Researcher: This site on a Paenibacillus TetR family transcriptional regulator C-terminal domain-containing protein is mostly helical, with charged side chains among aromatic and aliphatic ones. How does a nanobody cover the greasy parts without stranding the charges?

The target sequence is: MKKLIMETLPDTDEKRAESEVWMAFTAQALTDPSLKELAHKVYGHLRYMFEHVITQLSSLGYMSGDLDIEIEIQRLYALVDGLVLHAVLNPESYPASRLEAVIDYHLRSLCPNSPDSLAK

The starting nanobody is: QVQLQESGGGLVQAGGSLRLSCAASGSISSYSGMDWDRQAPGKQRELVATIFSDGGTGYADSVKGRFTISRDNAKNTVYLQMNSLKPEDTAVYYCNAVKFRGLYGPQIYWGQGTQVTVSS

Predicted complex (target, then binder):
């Protein structure tokens, strides 16, 4: 599960460069219909990925029973978006270890009943 | 890059079933996910089903419970089992492979598509 999330993060110089290009590209998608279709495709694929992560953690009994699954899917996606943005804009503050640490901290806060939900 | 070839489309009566196949020219296990999208006449392409590298799946609401995505890594093939077909499922179905290099910059490789027509 964590491996899927980490695949989306720019934890190498190559991935950072590609994220910069893609961020510029998606900003243009706000006004360019041909780019909007690609942006929607990527969003849909990632939304299913984050849904898979959250629902799998929930089905394993690791998550608190009071959490709103849909909101946690949205919150995880937004967190990853923010990490990518910050890693691109301020790479010295967001080395790969910091990106992983933020994700680890978030997942542990969702999963009080798991000794190590990130190992899966 | 990977080449994808869809097959298994055709004409089927409402309530019927079809199984689509997507044969890849190389290893599919190296991709973040394999997707099926569809495009009906006069409509935008829509994501229908996703299978991730860890075997997790995601589906559009319009097909949940009726369609099943699966893969065989040894054969480099992805499948879409479509049951309880409806006329609104009529579309060209496209297989595609998704490889992330960062959240905003995936590479997407498309097949040529296979026609599915569901008659009333």
């Amino acid at each position: 599960m964590k491996k899927l999330i980490m695949e989306t993060l720019p934890d190498t110089d190559e991935k950072r460069a590609e994220s910069e290009v893609w961020m510029a590209f998606t900003a243009q998608a706000l006004t360019d219909p041909s780019l909007k279709e690609l942006a929607h495709k990527v969003y849909g694929h990632l939304r299913y990925m984050f849904e898979h992560v959250i629902t799998q953690l929930s089905s394993l009994g690791y998550m608190s029973g009071d959490l709103d699954i849909e909101i946690e899917i949205q919150r995880l996606y937004a967190l990853v978006d923010g990490l990518v943005l910050h890693a691109v804009l301020n790479p010295e503050s967001y080395p790969a270890s910091r990106l992983e640490a933020v994700i680890d901290y978030h997942l542990r806060s969702l999963c009080p009943n798991s000794p190590d939900s990130l190992a899966k | 890059q990977v080449q994808l070839q869809e097959s298994g489309g055709g004409l089927v009566q409402a309530g019927g079933s079809l199984r689509l196949s997507c044969a890849a020219s190389g290893s599919i296990s190296s991709y973040s996910g394999m997707d099926w999208d569809r495009q009906a006449p006069g409509k935008q392409r829509e994501l229908v089903a996703t299978i991730f590298s860890d075997g997790g799946t995601g589906y559009a609401d319009s097909v949940k419970g009726r369609f099943t995505i699966s893969r065989d890594n040894a054969k480099n093939t992805v499948y879409l089992q479509m049951n309880s077909l409806k006329p609104e499922d009529t579309a060209v179905y496209y297989c595609n492979a998704v490889k992330f290099r960062g959240l905003y910059g995936p590479q997407i490789y498309w097949g040529q598509g296979t026609q599915v027509t569901v008659s009333s």

Modeller: All structures here are computer models, and the binding effects are predicted from them, not measured. Numbering runs sequentially along each chain, without an antibody scheme. Mutations are always in the binder, and each mutant is compared with the current lead, initially the starting nanobody.

Researcher: Is the effect of D35I on affinity positive, negative, or null?

Modeller: Strongly negative, in the prediction. Asp35 in CDR1 forms a salt bridge with target Lys41 and a hydrogen bond to target His45. An isoleucine side chain can make neither, which may explain the loss, but the mutant cannot be placed reliably, so its contacts are unknown.

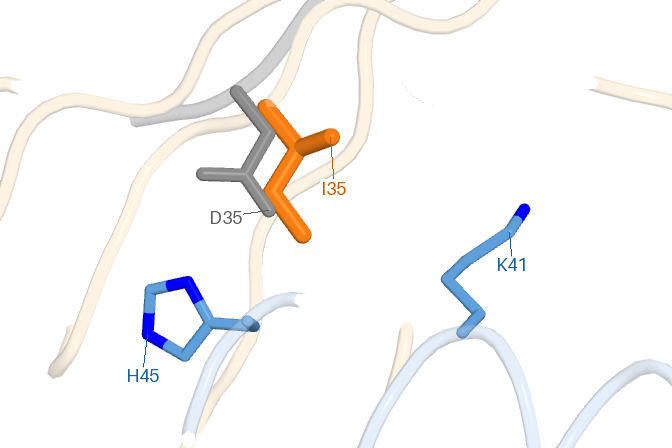
D35I beside target Lys41 and His45, with the old side chain gray, the new one orange and target residues blue. Here and below, any dashes link polar atoms that lie close in one sampled model; the text counts only contacts that most of the models share.

Researcher: V98S would impair recognition of the target. True?

Modeller: Not true; predicted recognition stays about steady. Val98 in CDR3 rests against target His45, while the smaller, polar serine finds no lasting partner. That contact seems dispensable, but without a gain the current lead keeps valine.

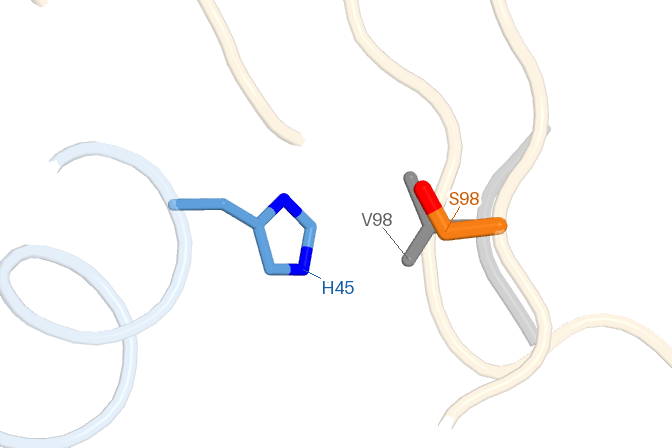
V98S beside target His45.

Researcher: Should D35E with Y104W be avoided?

Modeller: Yes, predicted binding drops. The longer Glu35 still hydrogen-bonds to target His45 but loses the salt bridge to Lys41. In CDR3, Tyr104 lies against target Trp22, Met23 and Val84 and hydrogen-bonds to Asp81; tryptophan meets target Thr26 instead. Either mutation could be responsible.

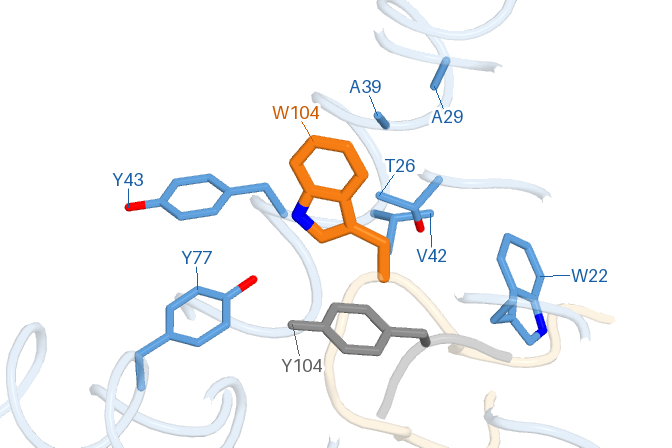
Y104W among target residues including Trp22, Thr26 and Val42.

Researcher: Is R101S positive, negative, or null for affinity?

Modeller: Essentially null, as modelled. Arg101 in CDR3 forms a salt bridge with target Glu18, which serine scarcely reaches. Perhaps water compensates for the lost pairing. The current lead keeps arginine.

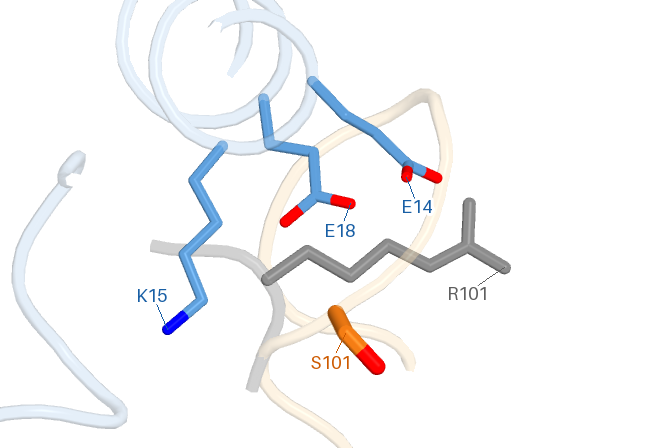
R101S near target Glu14, Lys15 and Glu18.

Researcher: G33N with L103P would impair recognition. True?

Modeller: True, predicted recognition suffers badly. Asn33 in CDR1 adds a hydrogen bond to target His45, which glycine only grazes. Leu103 in CDR3 shares a backbone hydrogen bond with target Thr8 and nestles against a patch including Leu46 and Val84. Proline, which has no backbone NH, loses all of this. The blame cannot be divided between the mutations.

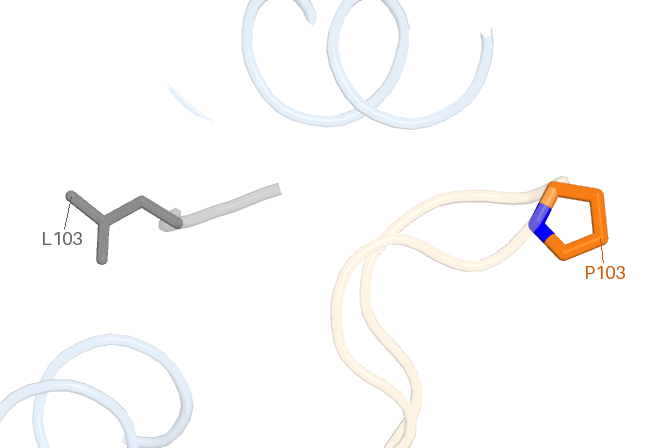
L103P, with the old binder overlaid on the new pose and no target residue close enough to draw.

Researcher: Should G33N with P106E be avoided?

Modeller: Yes, computed binding falls. Both new side chains hydrogen-bond to target His45, but the contact of CDR3 Pro106 with target Trp22 disappears, and binder Phe52 leaves target His45 and His52. The polar gains apparently do not repay the lost packing.

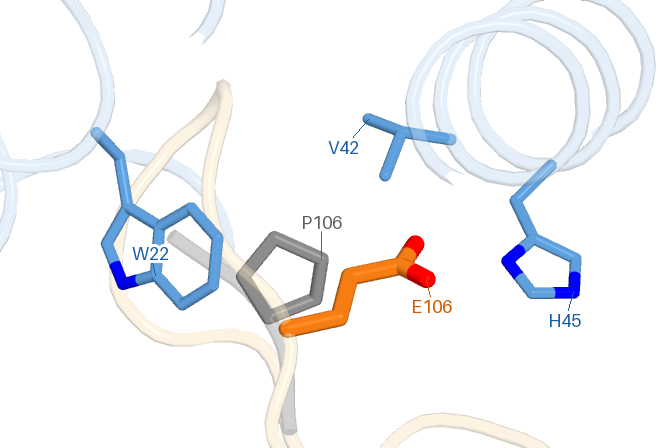
P106E beside target Trp22, Val42 and His45.

Researcher: Is the effect of G56D with Y104F positive, negative, or null?

Modeller: Negative for predicted affinity. Asp56 in CDR2 hydrogen-bonds to target His52, which glycine hardly reaches, but binder Asp54 loses its own bond to that histidine. Phe104 gives up the tyrosine's contacts and only brushes target Val21. This pair alone cannot show which change matters.

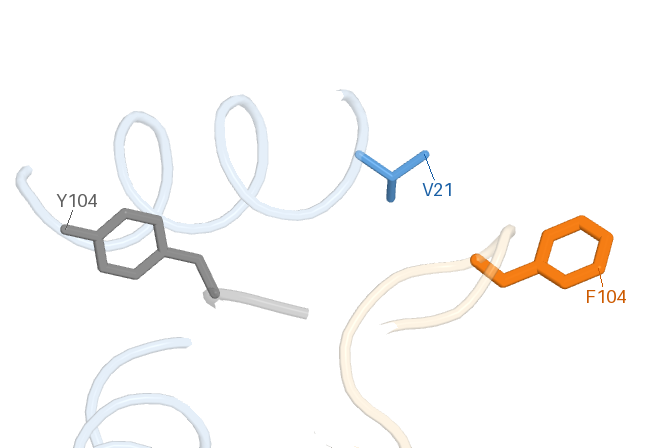
Y104F near target Val21, with the old binder overlaid on the new pose.

Researcher: D35P with P106M would impair recognition. True?

Modeller: True, and the predicted loss is large. Pro35 touches target His45 but lacks the aspartate's hydrogen bond to it and salt bridge to Lys41. Met106 keeps target Val42 while trading Trp22 for His45. Losing the charge pair and the aromatic contact plausibly both hurt.

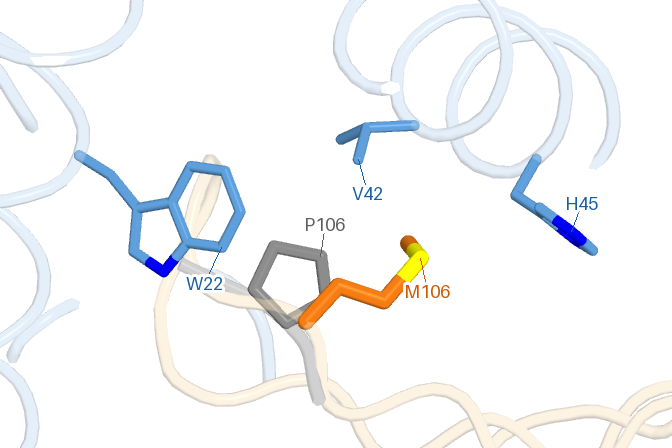
P106M beside target Trp22, Val42 and His45.

Researcher: Should F52N with G56Y be avoided?

Modeller: Yes, predicted binding drops sharply. The ring of CDR2 Phe52 sits among target Leu4, His45, Tyr48, Met49 and His52, and the small, polar asparagine all but vacates that patch. Tyr56 gains contact with target Glu51 and His52, but binder Ala60 loses its backbone hydrogen bond to target Tyr48. The missing ring is a likely cause, though it is not isolated.

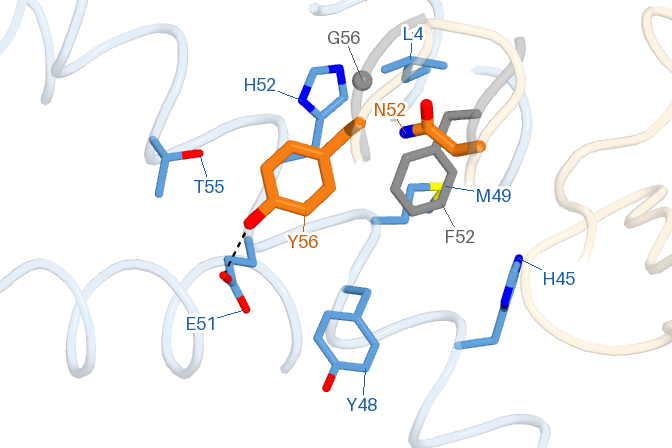
F52N and G56Y among target residues including Leu4, Tyr48, Met49, Glu51 and His52.

Researcher: Is G58E with V98I positive, negative, or null for affinity?

Modeller: Strongly negative, as computed. Gly58 in CDR2 lies just beside target Tyr48, and Val98 against target His45. Larger side chains might crowd this helix, but the mutant has no dependable modelled arrangement to confirm that.

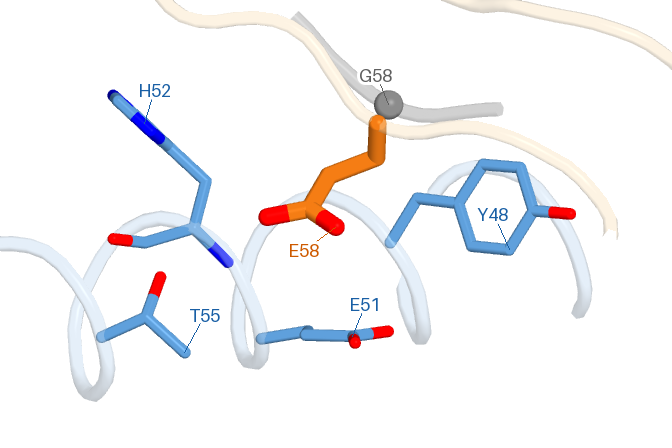
G58E near target Tyr48, Glu51, His52 and Thr55.

Researcher: Y104F alone would impair recognition. True?

Modeller: Not true; predicted recognition improves, and this becomes the current lead. Without the hydroxyl, residue 104 loses its hydrogen bond to target Asp81, and it leaves Trp22, Met23 and Val84 to skim Val21. Elsewhere, binder Arg45 gains a salt bridge with target Glu37, and binder Arg101 bonds to the backbone of target Glu7, though it also nears the like-charged Lys15. The benefit may come from this wider resettling, since the local contacts do not explain it. It also implicates G56D in the earlier pairing.

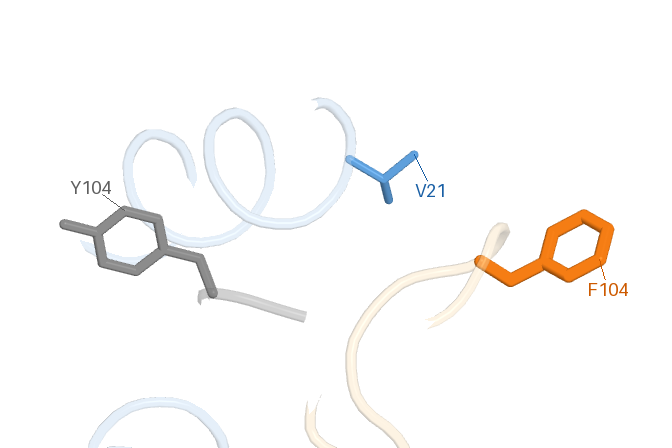
Y104F and target Val21, with the old binder superimposed on the new pose.

Researcher: Should S32G be avoided?

Modeller: Yes, modelled binding weakens. In the current lead, CDR1 Ser32 hydrogen-bonds to target His45. Glycine loses that bond and may loosen the loop; binder Arg101 also releases target Glu7.

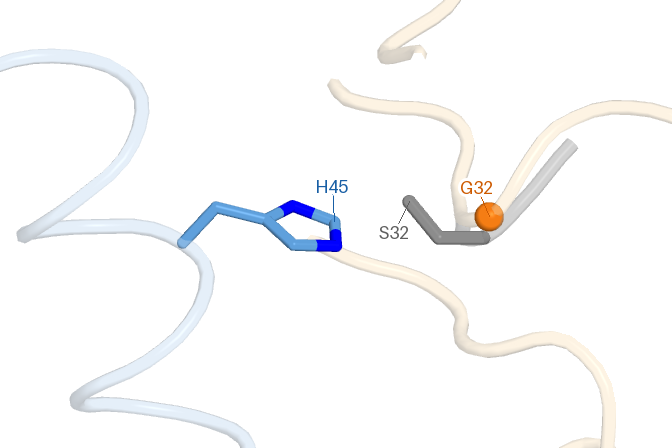
S32G beside target His45.

Researcher: Is the effect of G33S with I108L positive, negative, or null?

Modeller: Negative, by a large predicted margin. Ser33 gains a hydrogen bond to target His45 as binder Ser32 loses its own. In CDR3, Ile108 touches target Leu38 and Lys41, whereas the differently branched leucine keeps only Lys41. The salt bridge to target Glu37 also goes. New bonds elsewhere apparently fail to compensate, and neither mutation is isolated.

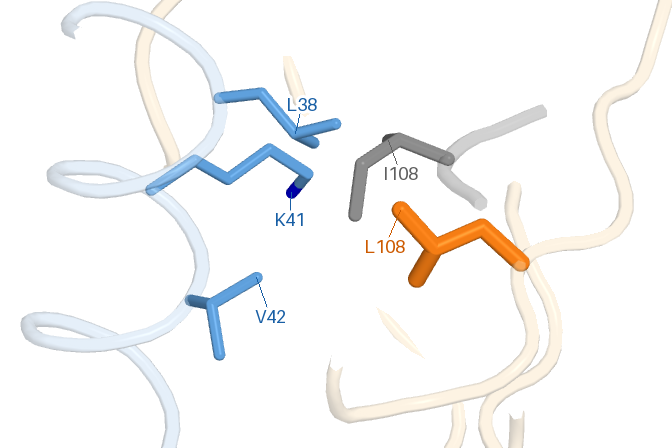
I108L beside target Leu38, Lys41 and Val42.

Researcher: L103Y with F104Y would impair recognition. True?

Modeller: True, recognition is expected to decline. Leu103, now against target Ala17 and Glu18, gives way to a tyrosine whose backbone bonds to target Thr8. Tyr104 regains target Trp22 and Val84, but binder Ser32 and Arg101 lose their hydrogen bonds. This fits a preference for Phe104, although Tyr103 may contribute.

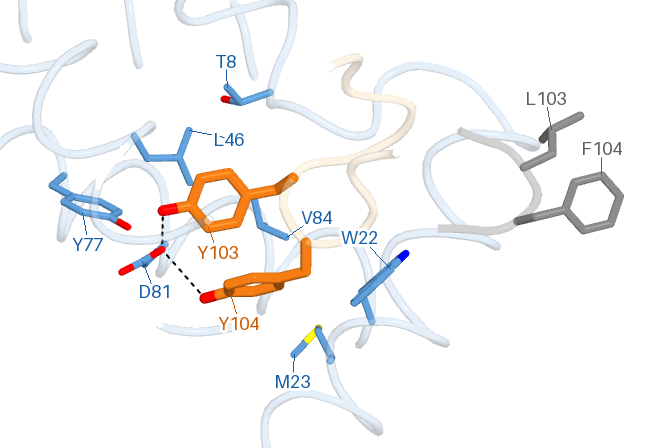
L103Y and F104Y near target residues including Thr8, Trp22 and Val84, with the old binder overlaid on the new pose.

Researcher: Should S32Y be avoided?

Modeller: Yes, predicted binding drops. Tyrosine leans on target Glu7 instead of hydrogen-bonding to His45. Both glycine and tyrosine lose that bond and fare worse, suggesting that serine's short reach places its hydroxyl well.

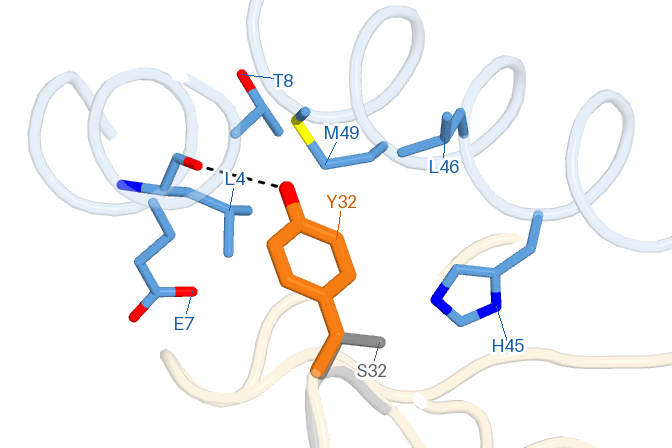
S32Y among target residues including Glu7, Thr8 and His45.

Researcher: Is F100L with L103P positive, negative, or null for affinity?

Modeller: Positive, in the prediction, and both join Y104F in the current lead. In CDR3, Phe100 contacts target Thr8 and Leu46, while leucine fits against His45 and Leu46. Pro103 only skims target Glu18 and Val21, and binder Phe52 recovers target His52. Leucine may suit the helix surface and proline may stiffen the loop, but neither earns separate credit. L103P also appears in an earlier, much poorer mutant, so the accompanying residues matter.

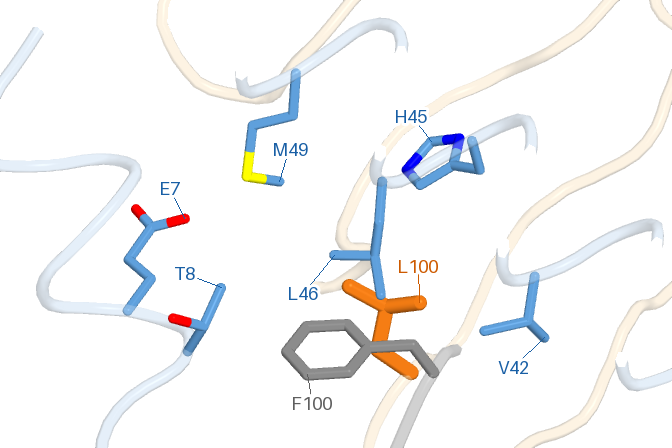
F100L among target residues including Thr8, His45 and Leu46.

Researcher: V98I with P103L would impair recognition. True?

Modeller: True, computed recognition is impaired. Ile98 touches target His45 as valine does, and Leu103 settles against target Glu18, but binder Ser32 loses its bond to target His45. Extra bulk by the histidine or a more flexible loop could each explain it.

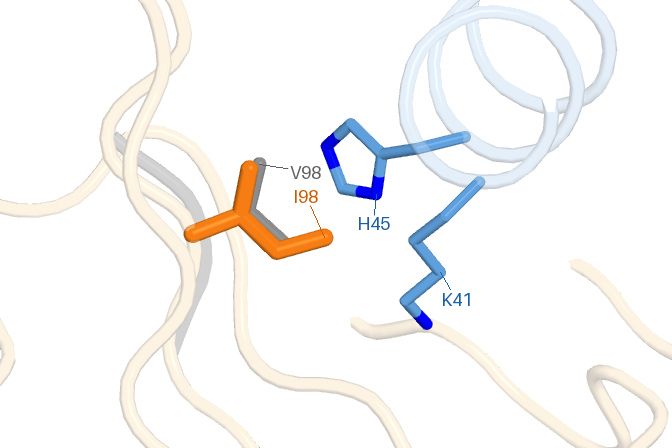
V98I beside target Lys41 and His45.

Researcher: Should G102N with P106L be avoided?

Modeller: Yes, binding is predicted to fall. Asn102 in CDR3 reaches target Ser19 and Trp22, whereas glycine makes little contact. Pro106 fits against target Trp22, Phe25, Leu38 and Val42; leucine keeps only Val42 and shifts toward Lys41 and His45. Binder Ser32 and Ser53 also lose hydrogen bonds. Every Pro106 replacement loses its contact with target Trp22, suggesting that the compact ring suits this patch, though each comes with another mutation.

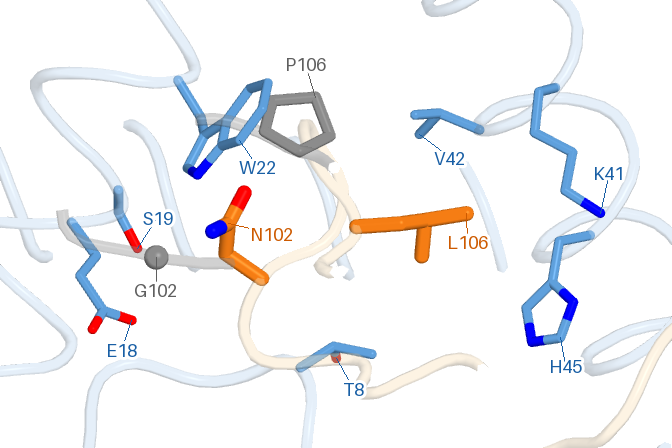
P106L and G102N among target residues including Ser19, Trp22, Lys41, Val42 and His45.

Researcher: Which design is best overall?

Modeller: The one carrying F100L, L103P and Y104F. Its predicted binding is far better than the start's, and its interface is modelled with confidence.

Its sequence is: QVQLQESGGGLVQAGGSLRLSCAASGSISSYSGMDWDRQAPGKQRELVATIFSDGGTGYADSVKGRFTISRDNAKNTVYLQMNSLKPEDTAVYYCNAVKLRGPFGPQIYWGQGTQVTVSS

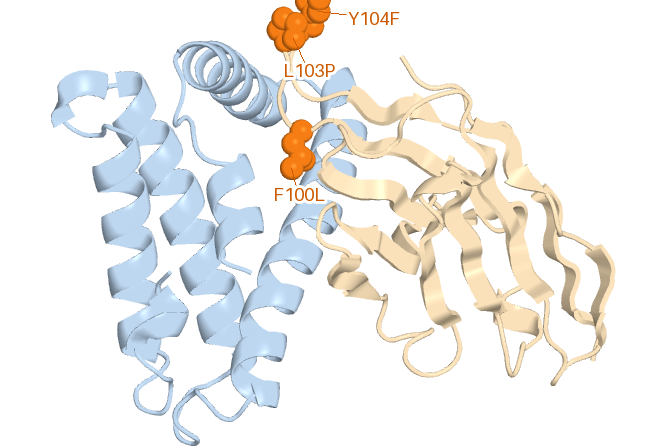
The whole final complex, with the target pale blue, the binder pale orange and the side chains that differ from the start as orange spheres.

Researcher: What does this target want from a binder?

Modeller: The predictions favor polar partners for target Lys41 and His45, flanked by hydrophobic packing. Binder Asp35, Asp37 and Asn96 meet the lysine, with Ile108 and Trp110 against it, while the short Ser32 and Asp35 hydrogen-bond to the histidine. Positive binder residues Arg45 and Lys64 pair with target Glu37 and Glu51.

For packing, they favor aromatic Phe52 by target Tyr48 and Met49, and compact Pro106 by target Trp22 and Phe25. In CDR3 they prefer Leu100 together with Pro103, and phenylalanine over tyrosine at 104, while positions 98 and 101 each tolerate serine in the starting design.

They argue against replacing Asp35 or Ser32 and, on evidence from paired mutations only, against replacing Phe52, Pro106 or Ile108 or enlarging Gly33, Gly56 or Gly58. An added hydrogen bond often comes with a loss elsewhere, so predicted binding is best judged across the whole interface.